# Nanobody substitutions against a DUF4276 domain-containing protein

Target, a DUF4276 domain-containing protein: MKGSVILIIVEGISDEETLVPWINRTINKLKKRVTPIVIHGDMLTRYKKYSKEFEITSSNVTKELQKVVNSFLKKPSNVIKWADIIKIYYVTDTDNCFKIEKENLINKRKCLNKLFKLKKIGKSKDSRQQPFEVIFFGNNLEHVLYGIENKLSDKEKTKLSTEFAIDVSNGEKDFKSSFSQSEIKTWNIYEESYKEIQNYKGRATNITALIEEIENGFKFL

Starting nanobody, numbered sequentially like the target: EVQLVESGGGLVQPGGSLRLSCAASGSSDIPKIMAWYRQAPGKGRELVAGILIGGSTNYADSVKGRFTISRDNAKNTLYLQMNSLRPEDTAVYYCAFPFGVIRGSLEFDYWGQGTLVTVSS

Co-folded model of the target and the binder:
Amino acid sequence: MKGSVILIIVEGISDEETLVPWINRTINKLKKRVTPIVIHGDMLTRYKKYSKEFEITSSNVTKELQKVVNSFLKKPSNVIKWADIIKIYYVTDTDNCFKIEKENLINKRKCLNKLFKLKKIGKSKDSRQQPFEVIFFGNNLEHVLYGIENKLSDKEKTKLSTEFAIDVSNGEKDFKSSFSQSEIKTWNIYEESYKEIQNYKGRATNITALIEEIENGFKFL
Amino acid sequence: EVQLVESGGGLVQPGGSLRLSCAASGSSDIPKIMAWYRQAPGKGRELVAGILIGGSTNYADSVKGRFTISRDNAKNTLYLQMNSLRPEDTAVYYCAFPFGVIRGSLEFDYWGQGTLVTVSS
């Protein structure tokens, strides 16, 4: 059996802490031959050193995503090859980038619009192409889960993600229903999610598509 | 508590064969990734071979075609068949399993104590 790895690229530790415990328990319960792997890839807000120019723009964002994947694959201790990967997710916050007219957010908007339309990515132009999807939290993870609209420090984010992970593990919260509260806009169809997030102002996420695929053990890939 | 125990090492002539085993205990979970690493005297630990739960295998170039990795999921046991052994294969061989959380660093949580393989005439 080939192609058993699902690669999930997250921007930060709080995303990882929120997602990984649940993913691991769910996949282990299902005894599926699919291996989710979470890696870090903070691509969308980097600047060139000593410059106000963005390091990553819509013209190079696909190549930079390929570099994140290839950097993971090239680690000396890594047993995973490109051929083992059957789907790639990029998990990101929207940060109001579709509504706020600030230079860094306009750049993020353009990059996300490019990534939403990508649908497949390879190591290179001529390589085998793998399915690719963006999973977003609008405006961010904490806003989606808790309705928090103010900026949080890294310490505050870590506290919330740790408490959430504990509550899920002890049964005080259900992971899936936490992301499908009535105040949260969700989508069942990926293409609808990226079209509609362009104009939506409230708490929103398409993570339900990822949740369903994990719960089904990526049955139809 | 998870424990990994390697066995099957020893002294062997160049061109000979050995079969290493690694038995896992203390967990009912089936590891998604299992791997063999080795460390020669004065060198860092390097990947020898890995196997995914789906059966996909990956080998270091230096052992490709000579070594075969396999796993028995029912027994939580990892194997390494080493054929056509060379003096440069002399090393302590370690198995490693990531139980639980899967991170992109692939820093395995559990390592065995190692089994020595010496290839010399």
């Amino acid at each position: 059996m080939k192609g058993s790895v699902i690669l999930i690229i997250v921007e930060g530790i709080s995303d990882e802490e929120t997602l990984v415990p649940w993913i691991n328990r769910t996949i282990n319960k299902l005894k599926k031959r699919v291996t989710p792997i979470v890696i870090h890839g903070d691509m969308l807000t980097r600047y060139k050193k000593y410059s106000k120019e963005f390091e990553i723009t819509s013209s190079n964002v696909t190549k930079e995503l390929q570099k994140v994947v290839n950097s993971f694959l090239k680690k000396p201790s890594n047993v995973i090859k490109w051929a083992d990967i059957i789907k790639i997710y990029y998990v990101t916050d929207t940060d109001n980038c579709f509504k706020i007219e600030k230079e860094n957010l306009i750049n993020k908007r353009k990059c996300l619009n490019k990534l939403f339309k990508l649908k497949k990515i390879g190591k290179s132009k001529d390589s085998r192409q793998q399915p690719f999807e963006v999973i977003f939290f609008g405006n961010n993870l904490e806003h989606v889960l808790y309705g928090i609209e103010n900026k949080l420090s890294d310490k505050e984010k870590t506290k919330l993600s740790t408490e959430f992970a504990i509550d899920v593990s002890n049964g005080e919260k259900d992971f899936k229903s936490s992301f499908s509260q009535s105040e949260i806009k969700t989508w069942n169809i990926y293409e609808e999610s990226y079209k509609e997030i362009q104009n939506y102002k409230g708490r929103a996420t398409n993570i339900t598509a990822l949740i369903e695929e994990i719960e089904n053990g990526f049955k139809f890939l | 508590e998870v424990q990994l125990v390697e066995s099957g090492g020893g002294l062997v002539q160049p061109g000979g064969s050995l079969r290493l085993s690694c038995a896992a205990s203390g967990s009912s979970d089936i590891p998604k990734i299992m791997a063999w690493y080795r460390q020669a005297p004065g060198k860092g630990r390097e990947l020898v071979a890995g196997i995914l739960i789906g059966g996909s295998t990956n080998y270091a170039d230096s052992v490709k075609g000579r070594f075969t990795i396999s796993r028995d999921n029912a027994k939580n046991t990892l194997y390494l068949q080493m054929n056509s052994l060379r003096p440069e294969d002399t090393a302590v061989y370690y198995c490693a399993f990531p139980f639980g959380v899967i991170r992109g660093s692939l820093e395995f949580d559990y390592w065995g104590q190692g089994t020595l393989v010496t290839v010399s005439s």

All structures and binding effects described here are predicted by computation, not measured in a laboratory.

## Design 1

What does L106G in CDR3 do to the starting nanobody?

Prediction: A gain, and this design becomes the running best. Leucine packs against target F72 and N78, whereas glycine only grazes target S77. However, binder I102 gains a backbone hydrogen bond with target P36, and binder D29 and R103 now meet target N28 and V20, respectively. Glycine's flexibility may let CDR3 settle against the target strand.

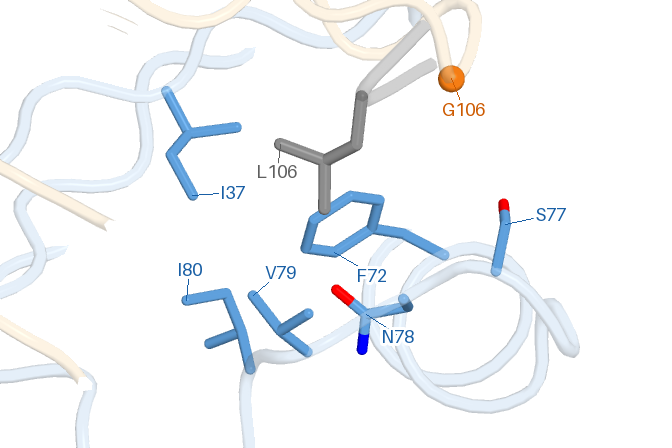
L106G near target F72, S77 and N78, with the old side chain gray, the new one orange and target residues blue. Here and below, any dashes link polar atoms that lie close in one sampled model; a bond that most other predictions lack is treated as absent in the text.

## Design 2

How does the running best respond to S28I in CDR1 with I102L in CDR3?

Prediction: The pair is predicted to destabilize the complex and is dropped. Binder position 28 makes no lasting contact as either residue. Binder L102 still packs on target I37 and pairs with the V38 backbone, but the bond to P36 disappears. Either substitution could be responsible.

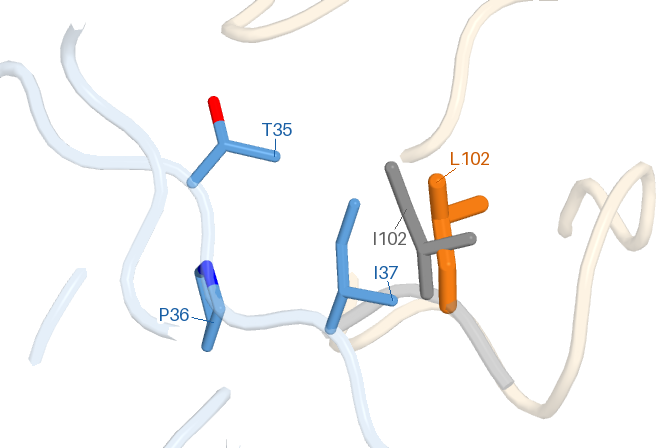
I102L beside target T35, P36 and I37.

## Design 3

What follows from G54S in CDR2?

Prediction: It is predicted to be tolerated, without displacing the running best. Glycine only skims target M1, S4 and R33, while serine hydrogen-bonds to S4. Binder R103 loses its packing on target V20, perhaps offsetting that bond.

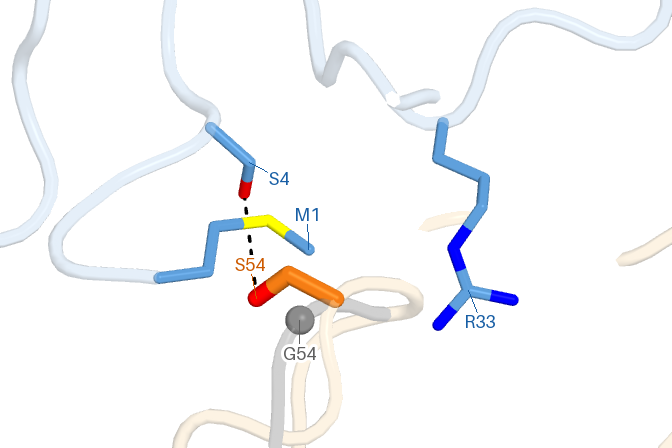
G54S near target M1, S4 and R33.

## Design 4

What happens when CDR1 takes both D29F and K32N?

Prediction: A loss, so neither is kept. Phenylalanine packs on target N28 as aspartate does. Binder K32 lies against target I27 and T35 and hydrogen-bonds to the backbone of target K32; asparagine retains only the T35 contact. Its shorter reach may matter, though the pairing prevents assigning blame.

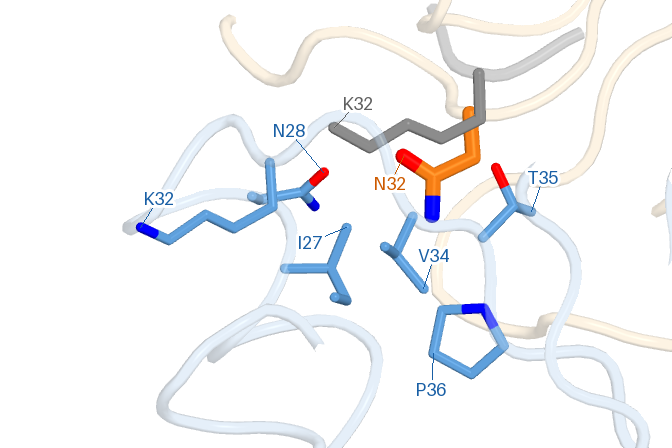
Binder K32N near target I27, K32 and T35.

## Design 5

How does G54K in CDR2 fare alongside G100V in CDR3?

Prediction: Together they are predicted to be damaging and are discarded. Lysine replaces glycine's faint contacts with packing on target S4 and a hydrogen bond to the G3 backbone. Valine, like glycine, hardly reaches target N24. Binder D29 and R103 lose their packing on target N28 and V20, suggesting that the added bulk shifts the loops.

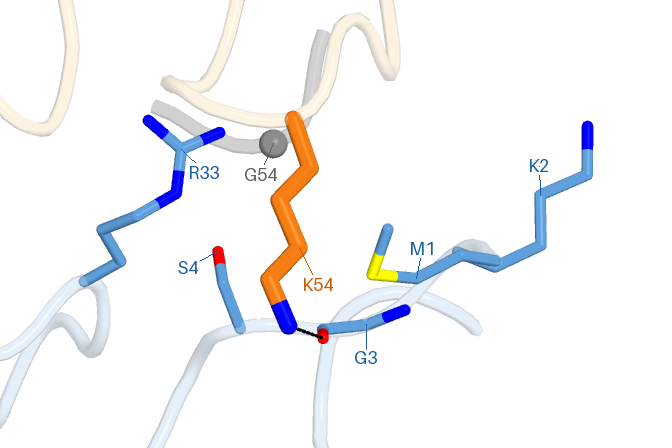
G54K near target G3, S4 and R33.

## Design 6

What is the effect of reversing a CDR1 charge with D29R?

Prediction: The substitution is predicted to destabilize the complex, and aspartate stays. Both residues pack on target N28, so the contacts do not explain the result. One possibility is that nearby target K31 disfavors a positive charge.

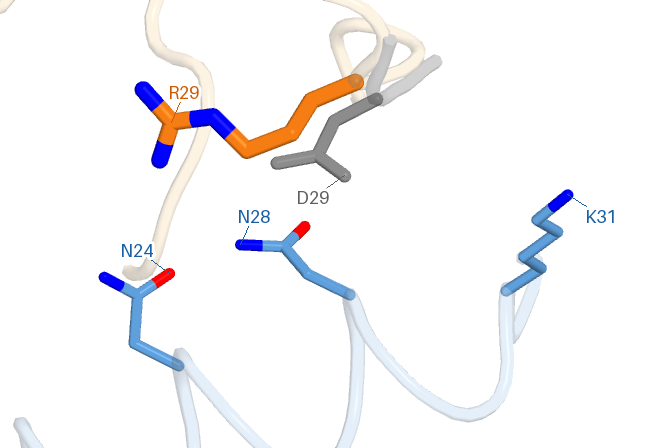
D29R near target N24, N28 and K31.

## Design 7

What comes of combining I33V and A35Y in CDR1?

Prediction: A large loss, and the running best stands. Beforehand, binder I33 packs on target T35, V79 and I80, and binder A35 just brushes V79. Afterward, the nanobody cannot be placed reliably, so its new contacts are unknown. Tyrosine may be too large for the space, but that is untested alone.

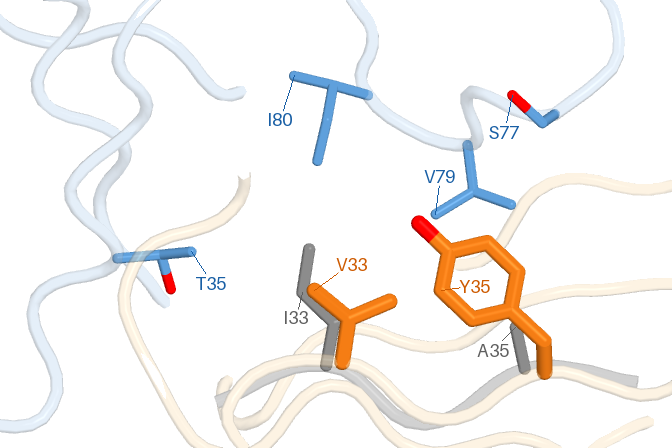
I33V and A35Y near target T35, S77, V79 and I80.

## Design 8

How do S28D and I33S, both in CDR1, affect the complex?

Prediction: They are predicted to destabilize it severely and are set aside. Binder position 28 still has no consistent partner. Serine 33 hydrogen-bonds to target T35 but gives up isoleucine's packing on T35, V79 and I80. Losing all that nonpolar contact is a plausible cost, although S28D may contribute.

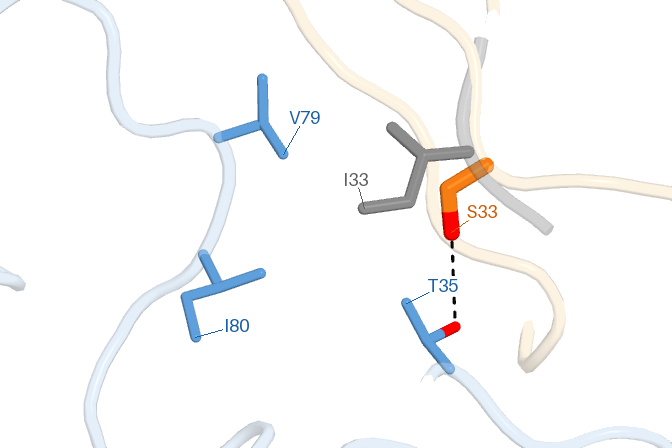
I33S near target T35, V79 and I80.

## Design 9

What results from P98N with I102L in CDR3?

Prediction: A large gain, making this the running best. Neither proline nor asparagine at binder position 98 holds a target contact. Leucine 102 preserves isoleucine's backbone bonds with target P36 and V38 and its packing on I37. Binder V101 gains contact with target I37, and binder F108 with target V79. Removing proline's constraint may help the loop fit, but this design cannot apportion the credit.

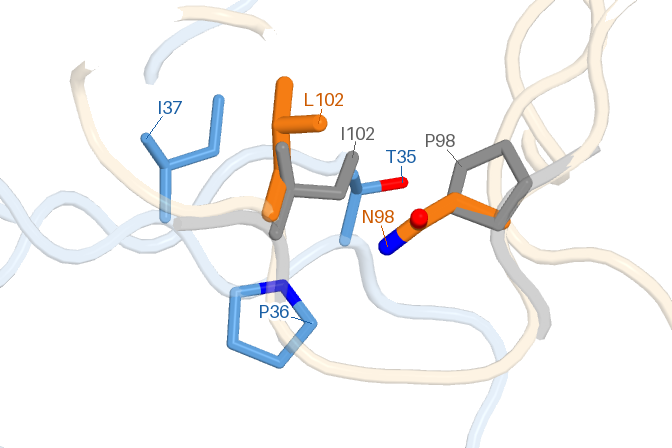
I102L and P98N, with target T35, P36 and I37.

## Design 10

What does R103K do in CDR3?

Prediction: Lysine is predicted to be tolerated, though arginine is retained. The salt bridge and packing with target E16 survive, while packing on target V20 goes, as does the bond from binder N58 to the target V79 backbone. Positive charge seems more important here than the particular side chain.

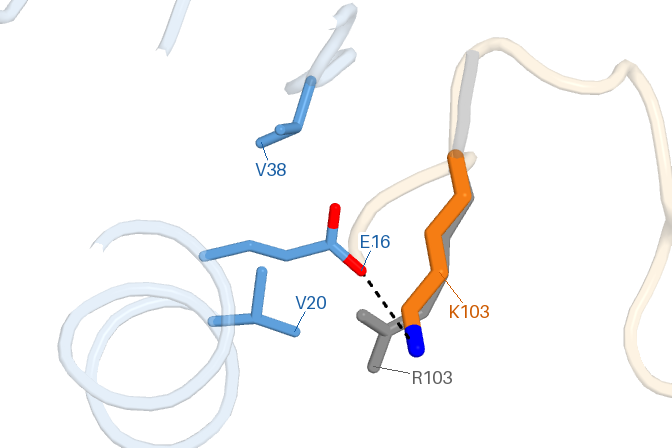
R103K near target E16, V20 and V38.

## Design 11

How does CDR2 respond to L52H?

Prediction: Histidine is predicted to be damaging and is not adopted. Leucine packs on target I80 and D84. Histidine keeps the D84 contact and hydrogen-bonds to target S4 and D84, but loses I80. The polar bonds apparently fail to replace leucine's hydrophobic fit.

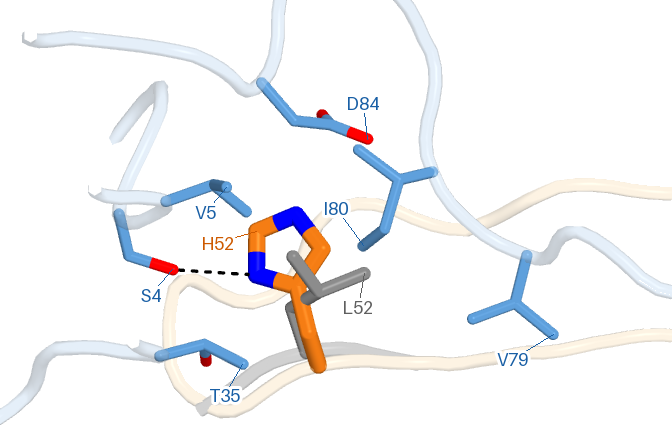
L52H near target S4, I80 and D84.

## Design 12

What happens with I33T in CDR1 and V101F in CDR3?

Prediction: A large loss, leaving the running best unchanged. Threonine keeps isoleucine's contact with target V79 but not T35. Binder V101 nestles between a target helix (V20, I23, N24) and strand (P36, I37, V38). Phenylalanine keeps the backbone bond to N24 but loses I23 and I37, so the ring may fit this groove poorly.

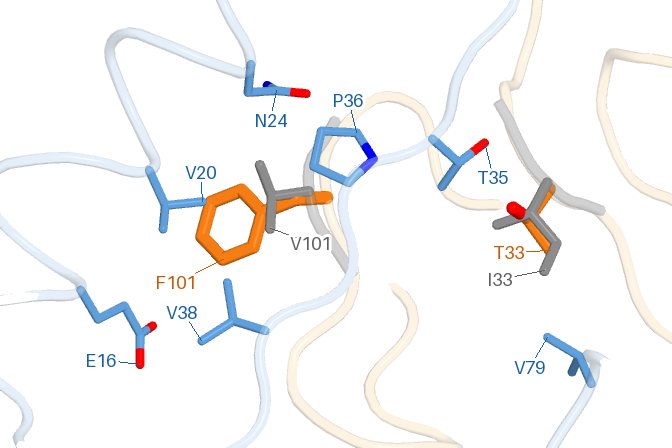
V101F and I33T near target V20, N24, T35, P36, V38 and V79.

## Design 13

What does I33T in CDR1 do alone?

Prediction: It is predicted to be tolerated, but is not carried forward. Threonine again packs on target V79 without T35, and binder K32 and F108 lose packing on target T35 and V79, respectively. Its methyl group may preserve enough of isoleucine's role. This points to V101F as the main liability in design 12.

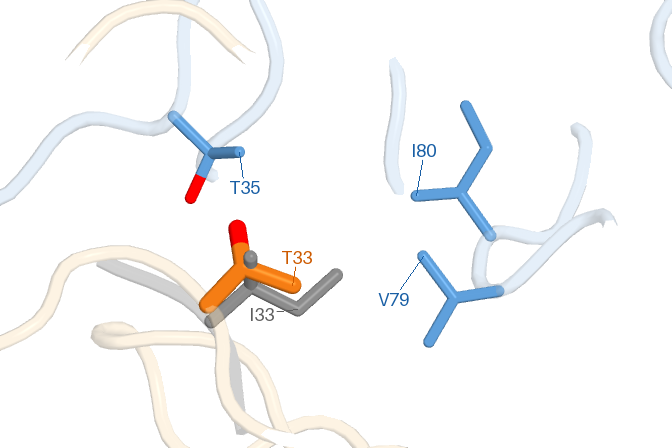
I33T near target T35, V79 and I80.

## Design 14

How does D29K in CDR1 combine with L52F in CDR2?

Prediction: The combination is predicted to be highly damaging and is dropped. Lysine keeps aspartate's contact with target N28. Phenylalanine adds target G3, V5 and T35 to leucine's I80 and D84. Meanwhile, binder K32 loses target I27 and its bonds to N28 and T35, bonding instead to the target K32 backbone. The ring may shift the interface, though design 6 also casts suspicion on a positive charge at position 29.

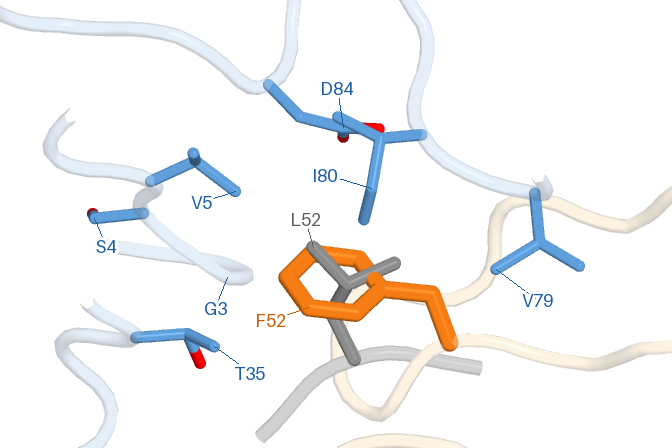
L52F near target G3, V5, T35, I80 and D84.

## Design 15

What is the outcome of G54S with T57M in CDR2?

Prediction: The pair is predicted to stabilize the complex and becomes the running best. Serine, like glycine, only grazes the target's N-terminus. Methionine loses threonine's backbone hydrogen bond to target K81 and scarcely contacts it. These contacts do not account for the gain. G54S alone was neutral in an earlier background, which hints at T57M without isolating it.

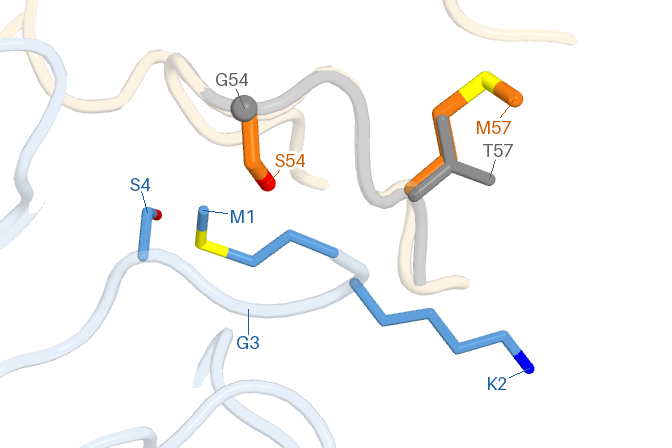
G54S and T57M, with target M1, K2, G3 and S4.

## Design 16

What does L102I, restoring the original CDR3 residue, do now?

Prediction: A loss, so leucine stays. Both residues pair with the backbone of target P36 and V38 and pack on I37, and isoleucine even lets binder V101 pack on target N24. The contacts leave the difference unexplained, but leucine is favored in this background.

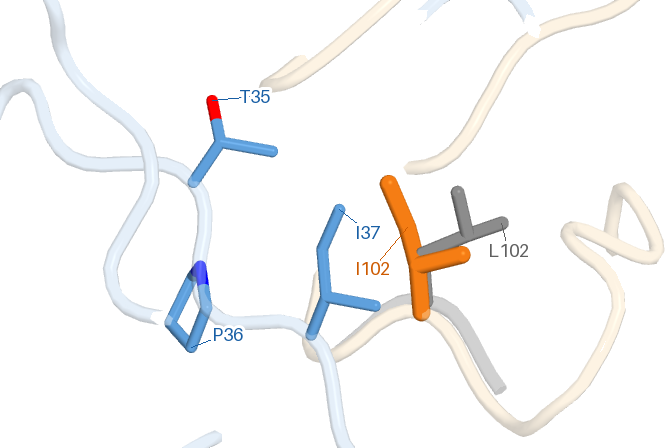
L102I beside target T35, P36 and I37.

## Design 17

How do F99Q and L102V together affect CDR3?

Prediction: They are predicted to destabilize the complex strongly, and neither is kept. Glutamine loses the backbone hydrogen bond that binder F99 makes to target N28. Valine retains leucine's contacts, but binder V101 loses target I37 and binder F108 loses target V79, the contacts gained in design 9. The loop may be reshaped by either substitution.

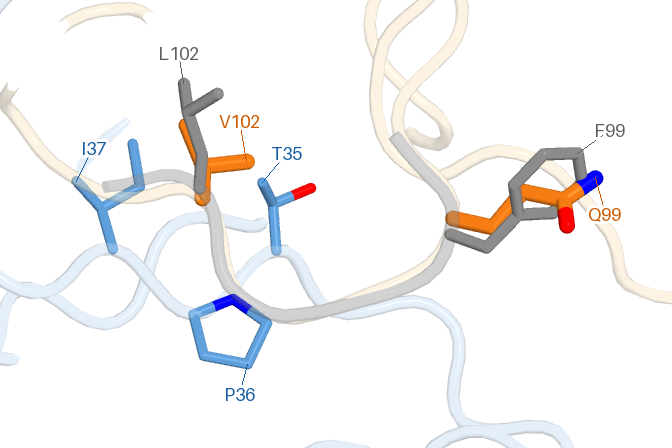
L102V and F99Q, with target T35, P36 and I37.

## The overall best

Design 15 carries G54S, T57M, P98N, I102L and L106G. It shows a large predicted gain over the start, with a confidently modelled interface.

Final nanobody: EVQLVESGGGLVQPGGSLRLSCAASGSSDIPKIMAWYRQAPGKGRELVAGILISGSMNYADSVKGRFTISRDNAKNTLYLQMNSLRPEDTAVYYCAFNFGVLRGSGEFDYWGQGTLVTVSS

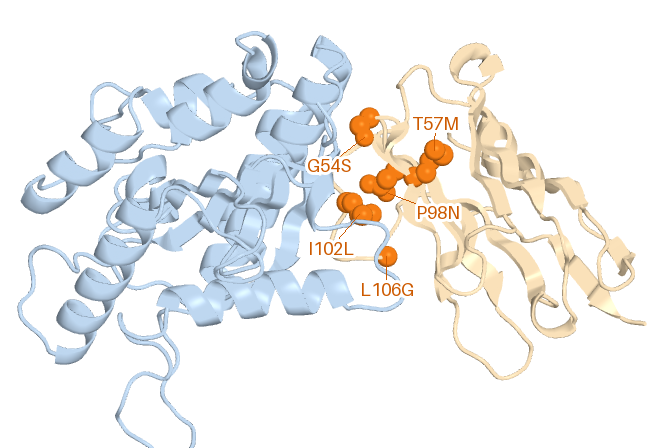
The final complex, with the target pale blue, the binder pale orange and side chains that differ from the start as orange spheres.

## What this target wants

The predictions favor a CDR3 that pairs backbone to backbone with target P36 and V38, through binder L102 and G104. They favor a compact valine at 101 between helix and strand, leucine over isoleucine at 102 in the final background, and a positive residue at 103 facing target E16. Glycine at 106 and asparagine at 98, the latter tested only with I102L, probably help by shaping the loop.

Around target V79 and I80, the favored binder residues are isoleucine or threonine at 33 and leucine at 52, supported by L47 and F108 against V79. Binder S56 and N58 hydrogen-bond to target D84, while binder D29, K32 and F99 engage target N28.

The predictions argue against arginine at binder position 29, histidine at 52 and, by comparison, phenylalanine at 101. Lysine at 29, serine at 33, tyrosine at 35 and phenylalanine at 52 are suspect but appear only in pairs. Extra contacts alone do not assure a predicted gain.